# Substitutions in a minibinder against ParE

The target is the plasmid stabilization system protein ParE from Desulfovibrionaceae.

Target sequence: MGNDAWSVRWTEGALEDFAEIIRYILVNEGSVTARELTDIIRKDAGQRLKTLPMRGHLVPELLQVSREYKEIHIKGFRMVYLPLKAEKTVWIMLVTRAQRSISSMLRKRLMPSVQNKSTPHN

Starting binder sequence: MMSEFARKRAEEIAKVLKELRKRGGKKFPFTDEEIKELAEIFPYFPTDNPKFLLKAIIKVYKKMKKEQ

The two are predicted to dock like this:
């Protein structure tokens, strides 16, 4: 089979991140820039993650927790994703500007285990 | 500029926002200009789920109104 494209899906949290980014750009730079950026991110993320999702970089903030998450950078934005090989699916987990620390977002999104460094045993 | 897919999606978004304005009354007082602006941006929003798409549009709209 010559078509090995991955499905690309966005978590609700990642969609909310992107909506906030759109809002910020719309208010500060205008609707033309917001439209162009939205188009670029959809196209570039879709194409790169559909074809070569394993080429993304490891997420520095997660190196001590998980090496399953990967990231790419598009137009100054940082996109963290999780490739699920068994399902041939990429889940985009969060989107933020590249200069921002994501440790707080990761703690909230990846449950308390990221925040506490230990998993409650039960 | 805008692909045929994006143009059709823009028309659907504009239709949905006009219906929301009509049925929602003072809760969603979209102007025609606001509908046009949102319908030009959100065809590129990366979800096929209409619920998440509408939620994102409304979130951006409300934040725009709050800052005006």
């Amino acid at each position: 089979m010559g078509n090995d494209a991955w499905s690309v899906r966005w978590t609700e949290g990642a969609l909310e991140d992107f909506a906030e980014i759109i809002r910020y750009i719309l208010v500060n730079e205008g609707s033309v820039t917001a439209r162009e950026l939205t188009d670029i991110i959809r196209k570039d993320a879709g194409q790169r993650l559909k074809t070569l999702p394993m080429r993304g970089h490891l997420v520095p903030e997660l190196l001590q927790v998980s090496r399953e998450y990967k990231e790419i950078h598009i137009k100054g934005f940082r996109m963290v994703y999780l490739p699920l090989k068994a399902e041939k699916t990429v889940w985009i987990m969060l989107v933020t500007r590249a200069q921002r620390s994501i440790s707080s977002m990761l703690r909230k999104r990846l449950m308390p285990s990221v925040q506490n460094k230990s998993t409650p045993h039960n | 500029m805008m692909s045929e897919f994006a143009r059709k999606r823009a028309e659907e978004i504009a239709k949905v926002l006009k219906e929301l304005r009509k049925r929602g009354g003072k809760k969603f007082p979209f102007t025609d200009e606001e509908i046009k602006e949102l319908a030009e941006i959100f065809p590129y929003f990366p979800t096929d789920n209409p619920k998440f798409l509408l939620k994102a549009i409304i979130k951006v709209y409300k934040k725009m109104k709050k800052e005006q």

All structures and outcomes here are computed rather than measured, with each effect judged by comparing predicted interfaces.

## 1. Y44→N

Y44→N, in the binder's second helix, is predicted to be damaging relative to the starting design, which remains the parent. The tyrosine lies against target R35, T38 and D39, whereas the asparagine mutant cannot be placed reliably on ParE. A short amide probably cannot cover the surface that the ring spans.

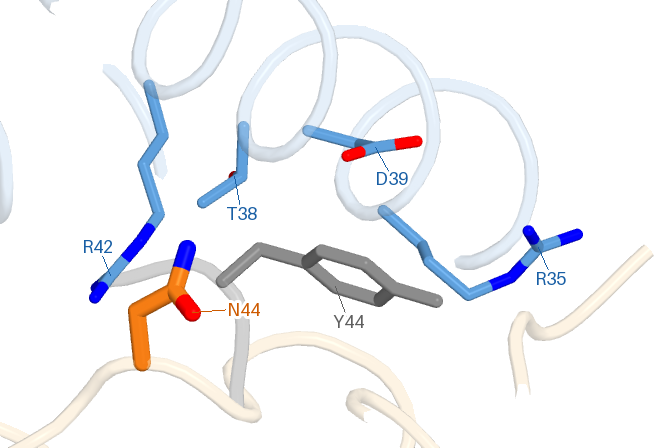
Y44→N is overlaid on the parent's pose near target R35, T38, D39 and R42, with the old side chain gray, the new one orange and target residues blue. Throughout, dashed lines are the polar contacts of just the one model drawn; the text follows the consensus of the predictions, so the two can differ.

## 2. K59→R

In the third helix, K59→R is predicted to be tolerated, with no real gain, so the parent keeps its lysine. That lysine only grazes target E16. Arginine also brushes target A19, E20 and R23, but none of these contacts is substantial, which may explain the indifference.

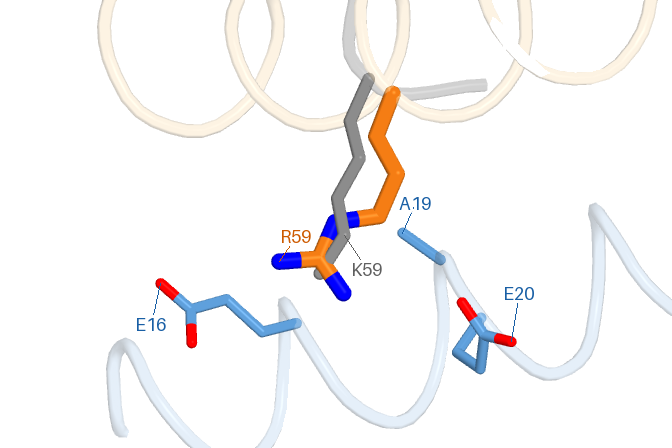
K59→R is shown beside target E16, A19 and E20.

## 3. D48→Y

The loop substitution D48→Y is computed to be strongly unfavorable. The aspartate has no consistent contact with ParE, yet the mutant's binding mode becomes uncertain. The contacts do not explain this, though the aspartate might help shape the loop between the binder's second and third helices.

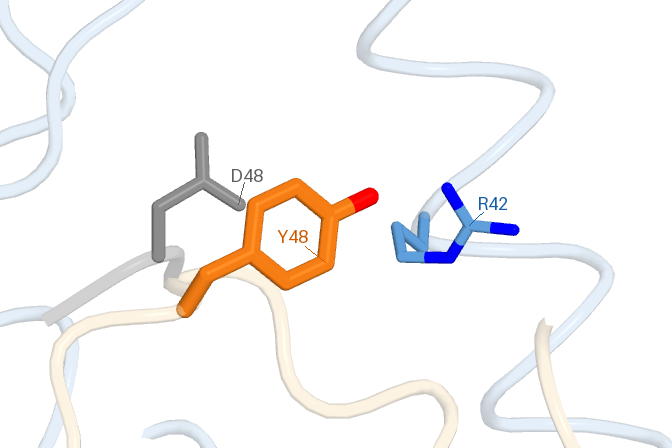
D48→Y is shown with target R42.

## 4. I41→S

I41→S is predicted to be severely damaging. From the second helix, isoleucine rests against target L26, S31 and R35; with serine, no convincing complex emerges. A small polar group likely leaves target L26 without a hydrophobic partner on this side.

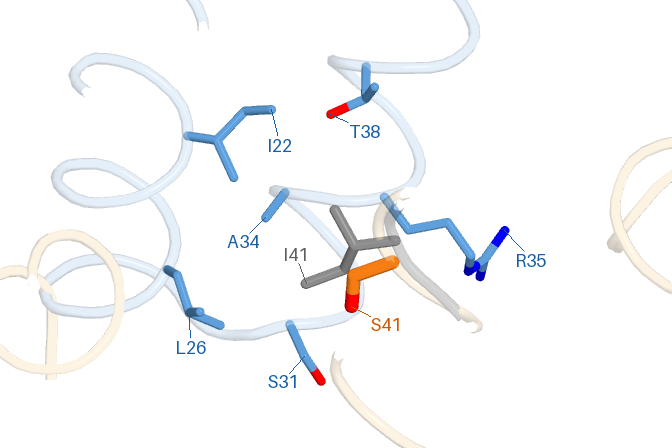
I41→S is superposed on the parent's pose among target I22, L26, S31, A34, R35 and T38.

## 5. Y44→T + T47→M

Together, Y44→T + T47→M are computed to be highly unfavorable. In the parent, the tyrosine covers target R35, T38 and D39, and the loop threonine meets target L15. The mutant has no well-defined docking. Loss of the ring plausibly contributes, as with asparagine, but the methionine's share cannot be separated out.

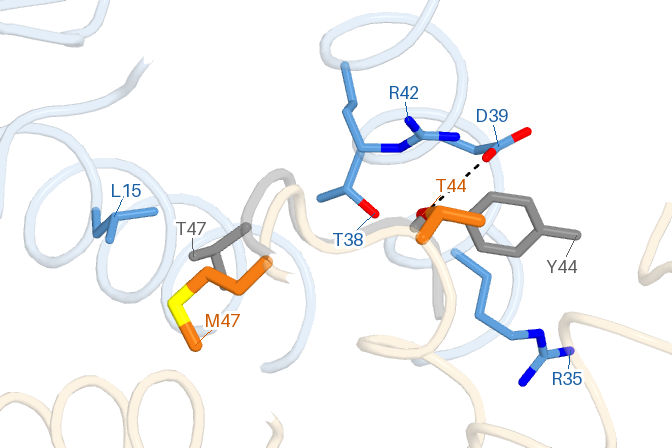
Y44→T + T47→M appear with target L15, R35, T38, D39 and R42.

## 6. V60→A

Although it removes just two methyl groups, V60→A is predicted to be very damaging. This third-helix valine sits against target A19 and R23, and the mutant's position on ParE is uncertain. Because target A19 is itself so small, an alanine opposite it may leave a gap.

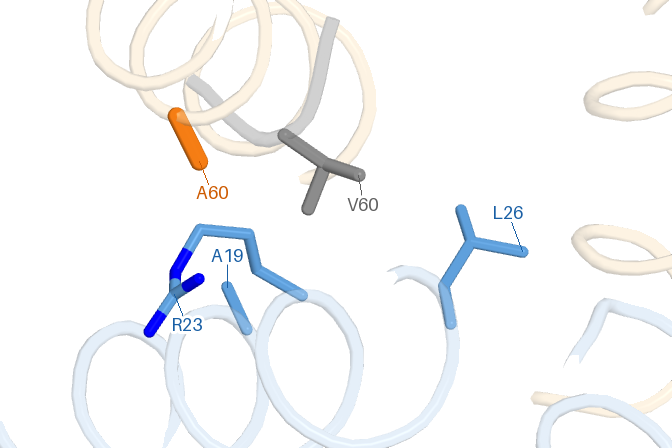
V60→A is laid onto the parent's pose by target A19, R23 and L26.

## 7. M64→W

M64→W, late in the third helix, is predicted to be advantageous, and this mutant becomes the parent. Both side chains lean on target L26. With the partner unchanged, the gain may come from the broad, rigid indole covering that leucine more fully than a flexible methionine does.

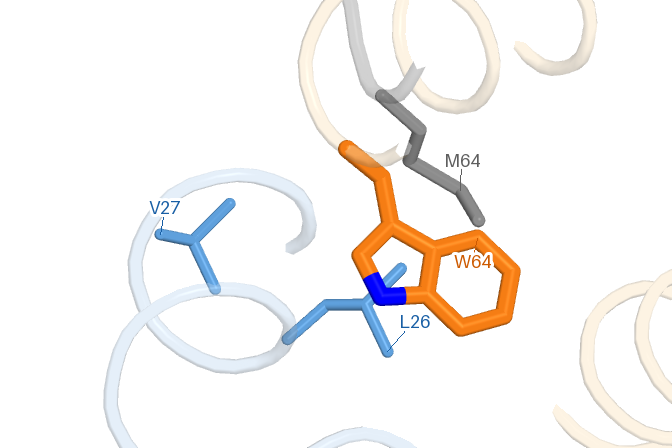
M64→W is shown next to target L26 and V27.

## 8. I41→Y + D48→F

Against the new parent, I41→Y + D48→F is computed to be strongly unfavorable. Binder I41 nestles among target I22, L26, S31, A34 and R35, while binder D48 still has no regular partner on ParE. The mutant does not dock convincingly. Tyrosine may be too large for the isoleucine's niche, but an aromatic at binder position 48 is already costly in mutant 3, so either substitution could be responsible.

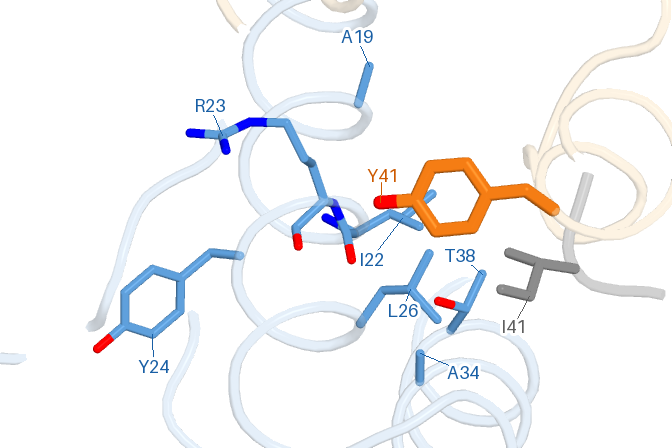
I41→Y is drawn with target residues including I22, L26, A34 and T38.

## 9. E40→K + F45→V

The pair E40→K + F45→V is predicted to be severely damaging. Binder E40, in the second helix, only skims target R35, but loop residue F45 lies across target L15, F18, A19 and I22. The mutant has no dependable placement. Shrinking the side chain on this hydrophobic patch is the likelier cause, although a new positive charge near the target arginine could contribute.

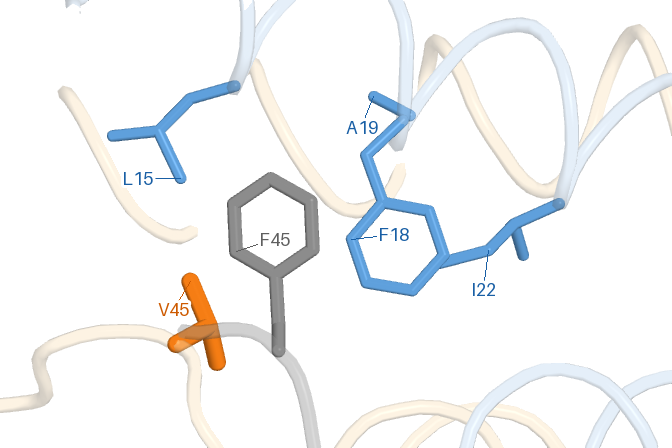
F45→V is overlaid on the parent's pose with target L15, F18, A19 and I22.

## 10. K59→Y

K59→Y is computed to be favorable and joins W64 in the parent. The lysine it replaces makes no lasting contact with ParE, whereas tyrosine settles against target A19 and E20 and hydrogen-bonds to that glutamate. Since arginine brings no gain here, the benefit seems to come from a ring with a polar tip rather than from length alone.

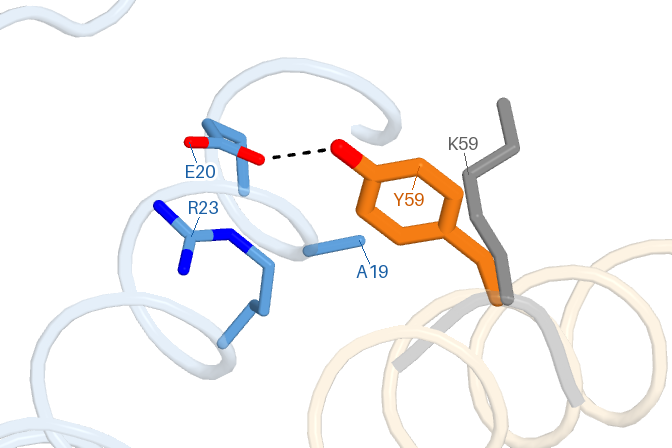
K59→Y is shown against target A19, E20 and R23.

## 11. Y44→K

Y44→K is predicted to be highly damaging. In this parent, tyrosine contacts target T38 and D39, with a backbone hydrogen bond to target R42. Lysine retains that bond and adds a salt bridge to target D39, but loses target T38. An exposed ion pair, competing with water, is apparently poor compensation for the ring's packing.

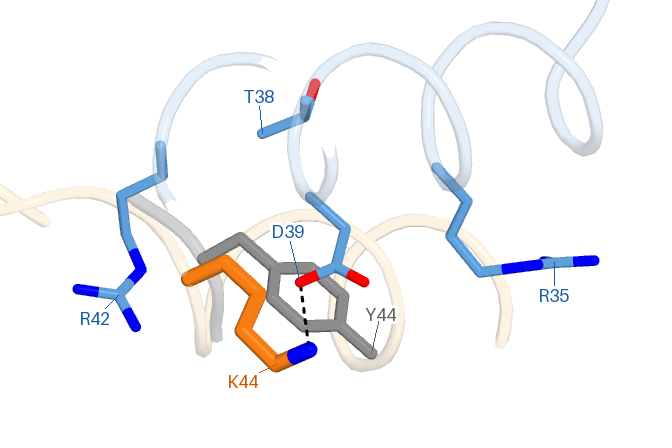
Y44→K appears beside target R35, T38, D39 and R42.

## 12. F42→M

Though both residues are hydrophobic, F42→M is computed to be very unfavorable. The second-helix phenylalanine touches target I22, and with methionine the arrangement of the complex is in doubt. That is a large effect for so limited a contact, so the ring may also brace the binder's own helices.

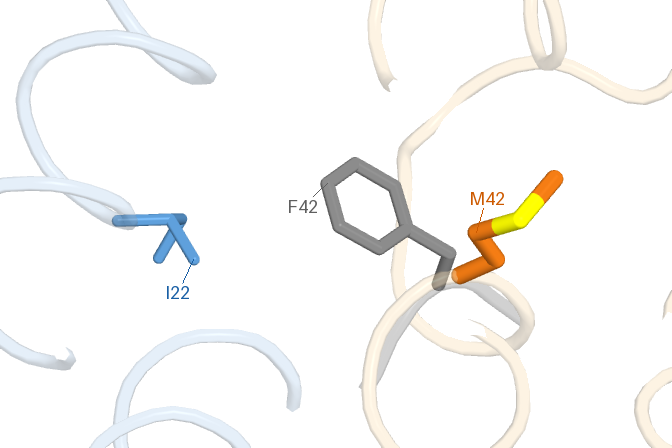
F42→M is shown with target I22.

## 13. P46→D

In the loop, P46→D is predicted to be severely damaging. Proline tucks against target W10, L15 and F18, while the aspartate mutant finds no reliable fit. Burying a carboxylate among these nonpolar side chains should be expensive, and the loop also gives up proline's backbone restraint.

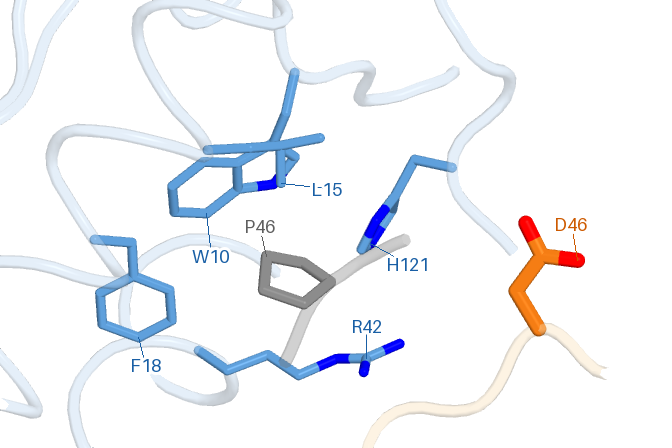
P46→D is superposed on the parent's pose near target W10, L15, F18, R42 and H121.

## 14. E67→K

The charge reversal E67→K, near the binder's C terminus, is predicted to be tolerated, but brings no clear benefit and is not kept. Glutamate rests on target V27, which lysine scarcely reaches; elsewhere, binder E37 gains a hydrogen bond to target S31. The starting design's salt bridge from E67 to target R23 is already absent in this parent, perhaps explaining why charge matters little.

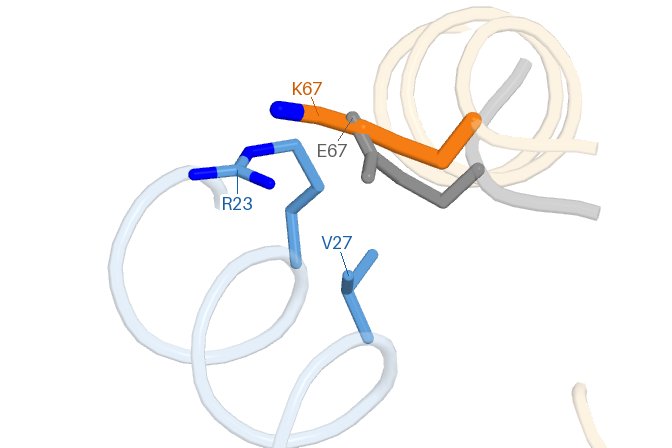
E67→K is drawn alongside target R23 and V27.

## 15. P46→W

P46→W is computed to be strongly unfavorable. Proline's fit against target W10, L15 and F18 again gives way to an ill-defined complex. As both aspartate and a large hydrophobe fare badly, the site probably depends on proline's compact shape, its hold on the loop backbone, or both.

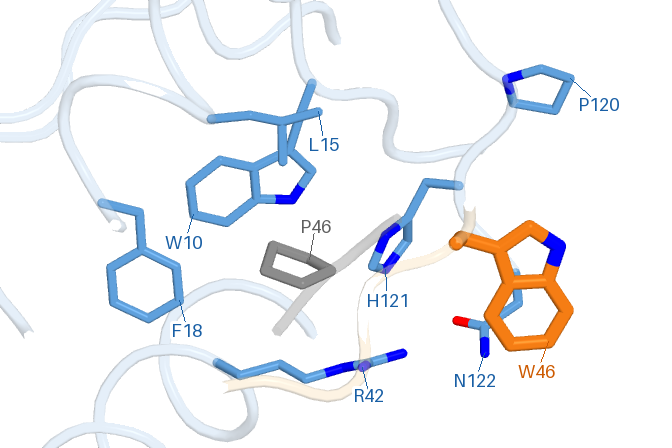
P46→W is laid onto the parent's pose with target residues including W10, L15, F18 and R42.

## 16. F5→R + F52→L

F5→R + F52→L is predicted to be advantageous, and both substitutions pass into the parent. Position 5, in the binder's first helix, has no persistent target contact with either residue. In the third helix, leucine keeps the phenylalanine's contacts with target E12 and L15, and binder K55 gains a salt bridge to target E12, one also seen in the starting design. The smaller leucine may let this helix seat better, while arginine may suit a position away from the interface, but neither is tested alone.

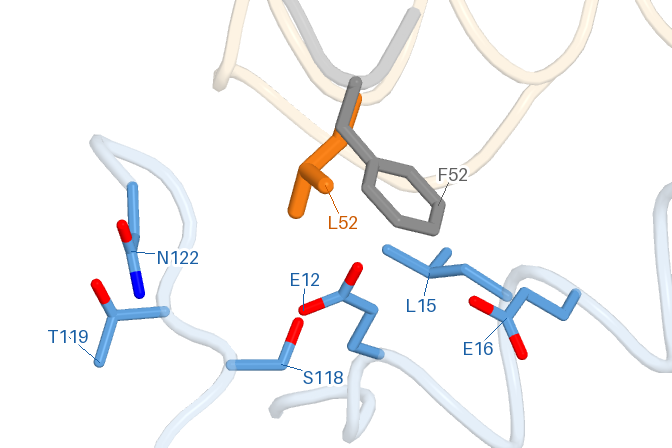
F52→L is shown with target residues including E12, L15 and E16.

## 17. Y44→H

Y44→H is computed to be unfavorable. Histidine preserves the tyrosine's contacts with target R35, T38 and D39 and adds a backbone hydrogen bond to target R42, so the contacts alone do not account for the decline. Its smaller, more polar ring may pack less effectively, in keeping with tyrosine outperforming every replacement tried here.

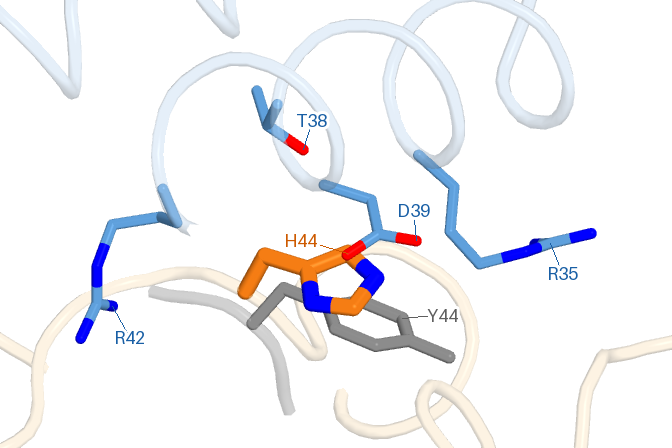
Y44→H appears among target R35, T38, D39 and R42.

## 18. E37→R + W64→M

The combination E37→R + W64→M is predicted to be damaging. At position 37 in the binder's second helix, either residue lies against target S31. Methionine keeps target L26 but loses the tryptophan's contact with target V27, and binder V60 parts from target I22. This agrees with the benefit of tryptophan in mutant 7, though a cost from the arginine cannot be excluded.

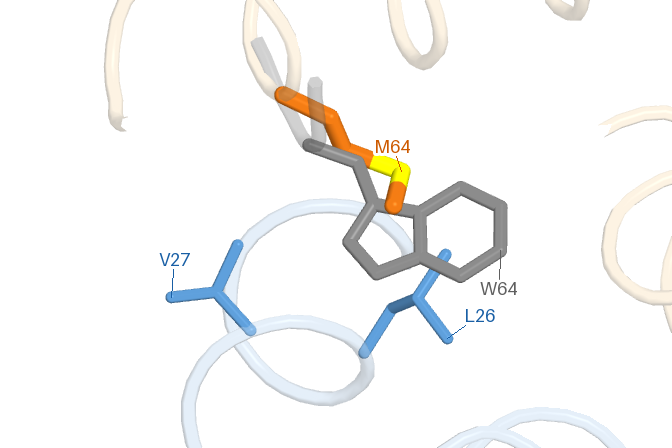
W64→M is drawn beside target L26 and V27.

## 19. V60→Y

V60→Y is computed to be highly unfavorable. Valine fits against target A19, I22 and R23, and the tyrosine mutant has no trustworthy binding mode. With alanine also very costly, this looks like a site with a narrow size range, where a ring would push the helices apart.

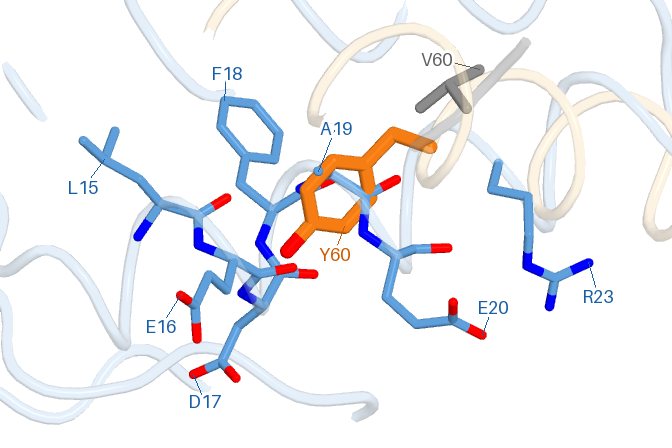
V60→Y is overlaid on the parent's pose with target residues including E16, A19, E20 and R23.

## The final design and what ParE wants from a binder

The best design is mutant 16, which carries F5→R + F52→L + K59→Y + M64→W. Its interface is modelled with confidence and is predicted to be far better than that of the starting design.

Final binder sequence: MMSERARKRAEEIAKVLKELRKRGGKKFPFTDEEIKELAEIFPYFPTDNPKLLLKAIIYVYKKWKKEQ

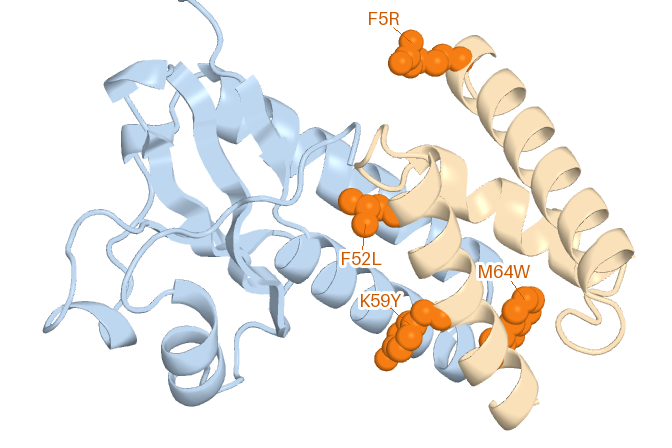
The whole final complex is shown with the target pale blue, the binder pale orange and side chains that differ from the start as orange spheres.

The predictions favor a closely fitted hydrophobic center. In the binder's loop, that means a compact proline at 46 against target W10, L15 and F18, and probably an aromatic at 45 over target L15, F18, A19 and I22. The second helix does best with isoleucine at 41 against target L26, S31, A34 and R35, phenylalanine at 42 on target I22, and tyrosine at 44 across target R35, T38 and D39. The third helix calls for a valine-sized residue at 60, facing target A19, I22 and R23.

Around that center, the predictions reward aromatics: tyrosine at binder position 59, hydrogen-bonded to target E20, and tryptophan at 64, covering target L26 and V27. Binder K55 supplies a positive partner for target E12 and E16, while the binder's L52 and R5 are supported only as a pair.

The predictions argue against shrinking the central side chains, forcing large rings into binder positions 46 or 60, placing charge at 44 or 46, or exchanging the loop's D48 for an aromatic. At position 44, even an added salt bridge or hydrogen bond is not expected to make up for losing the tyrosine.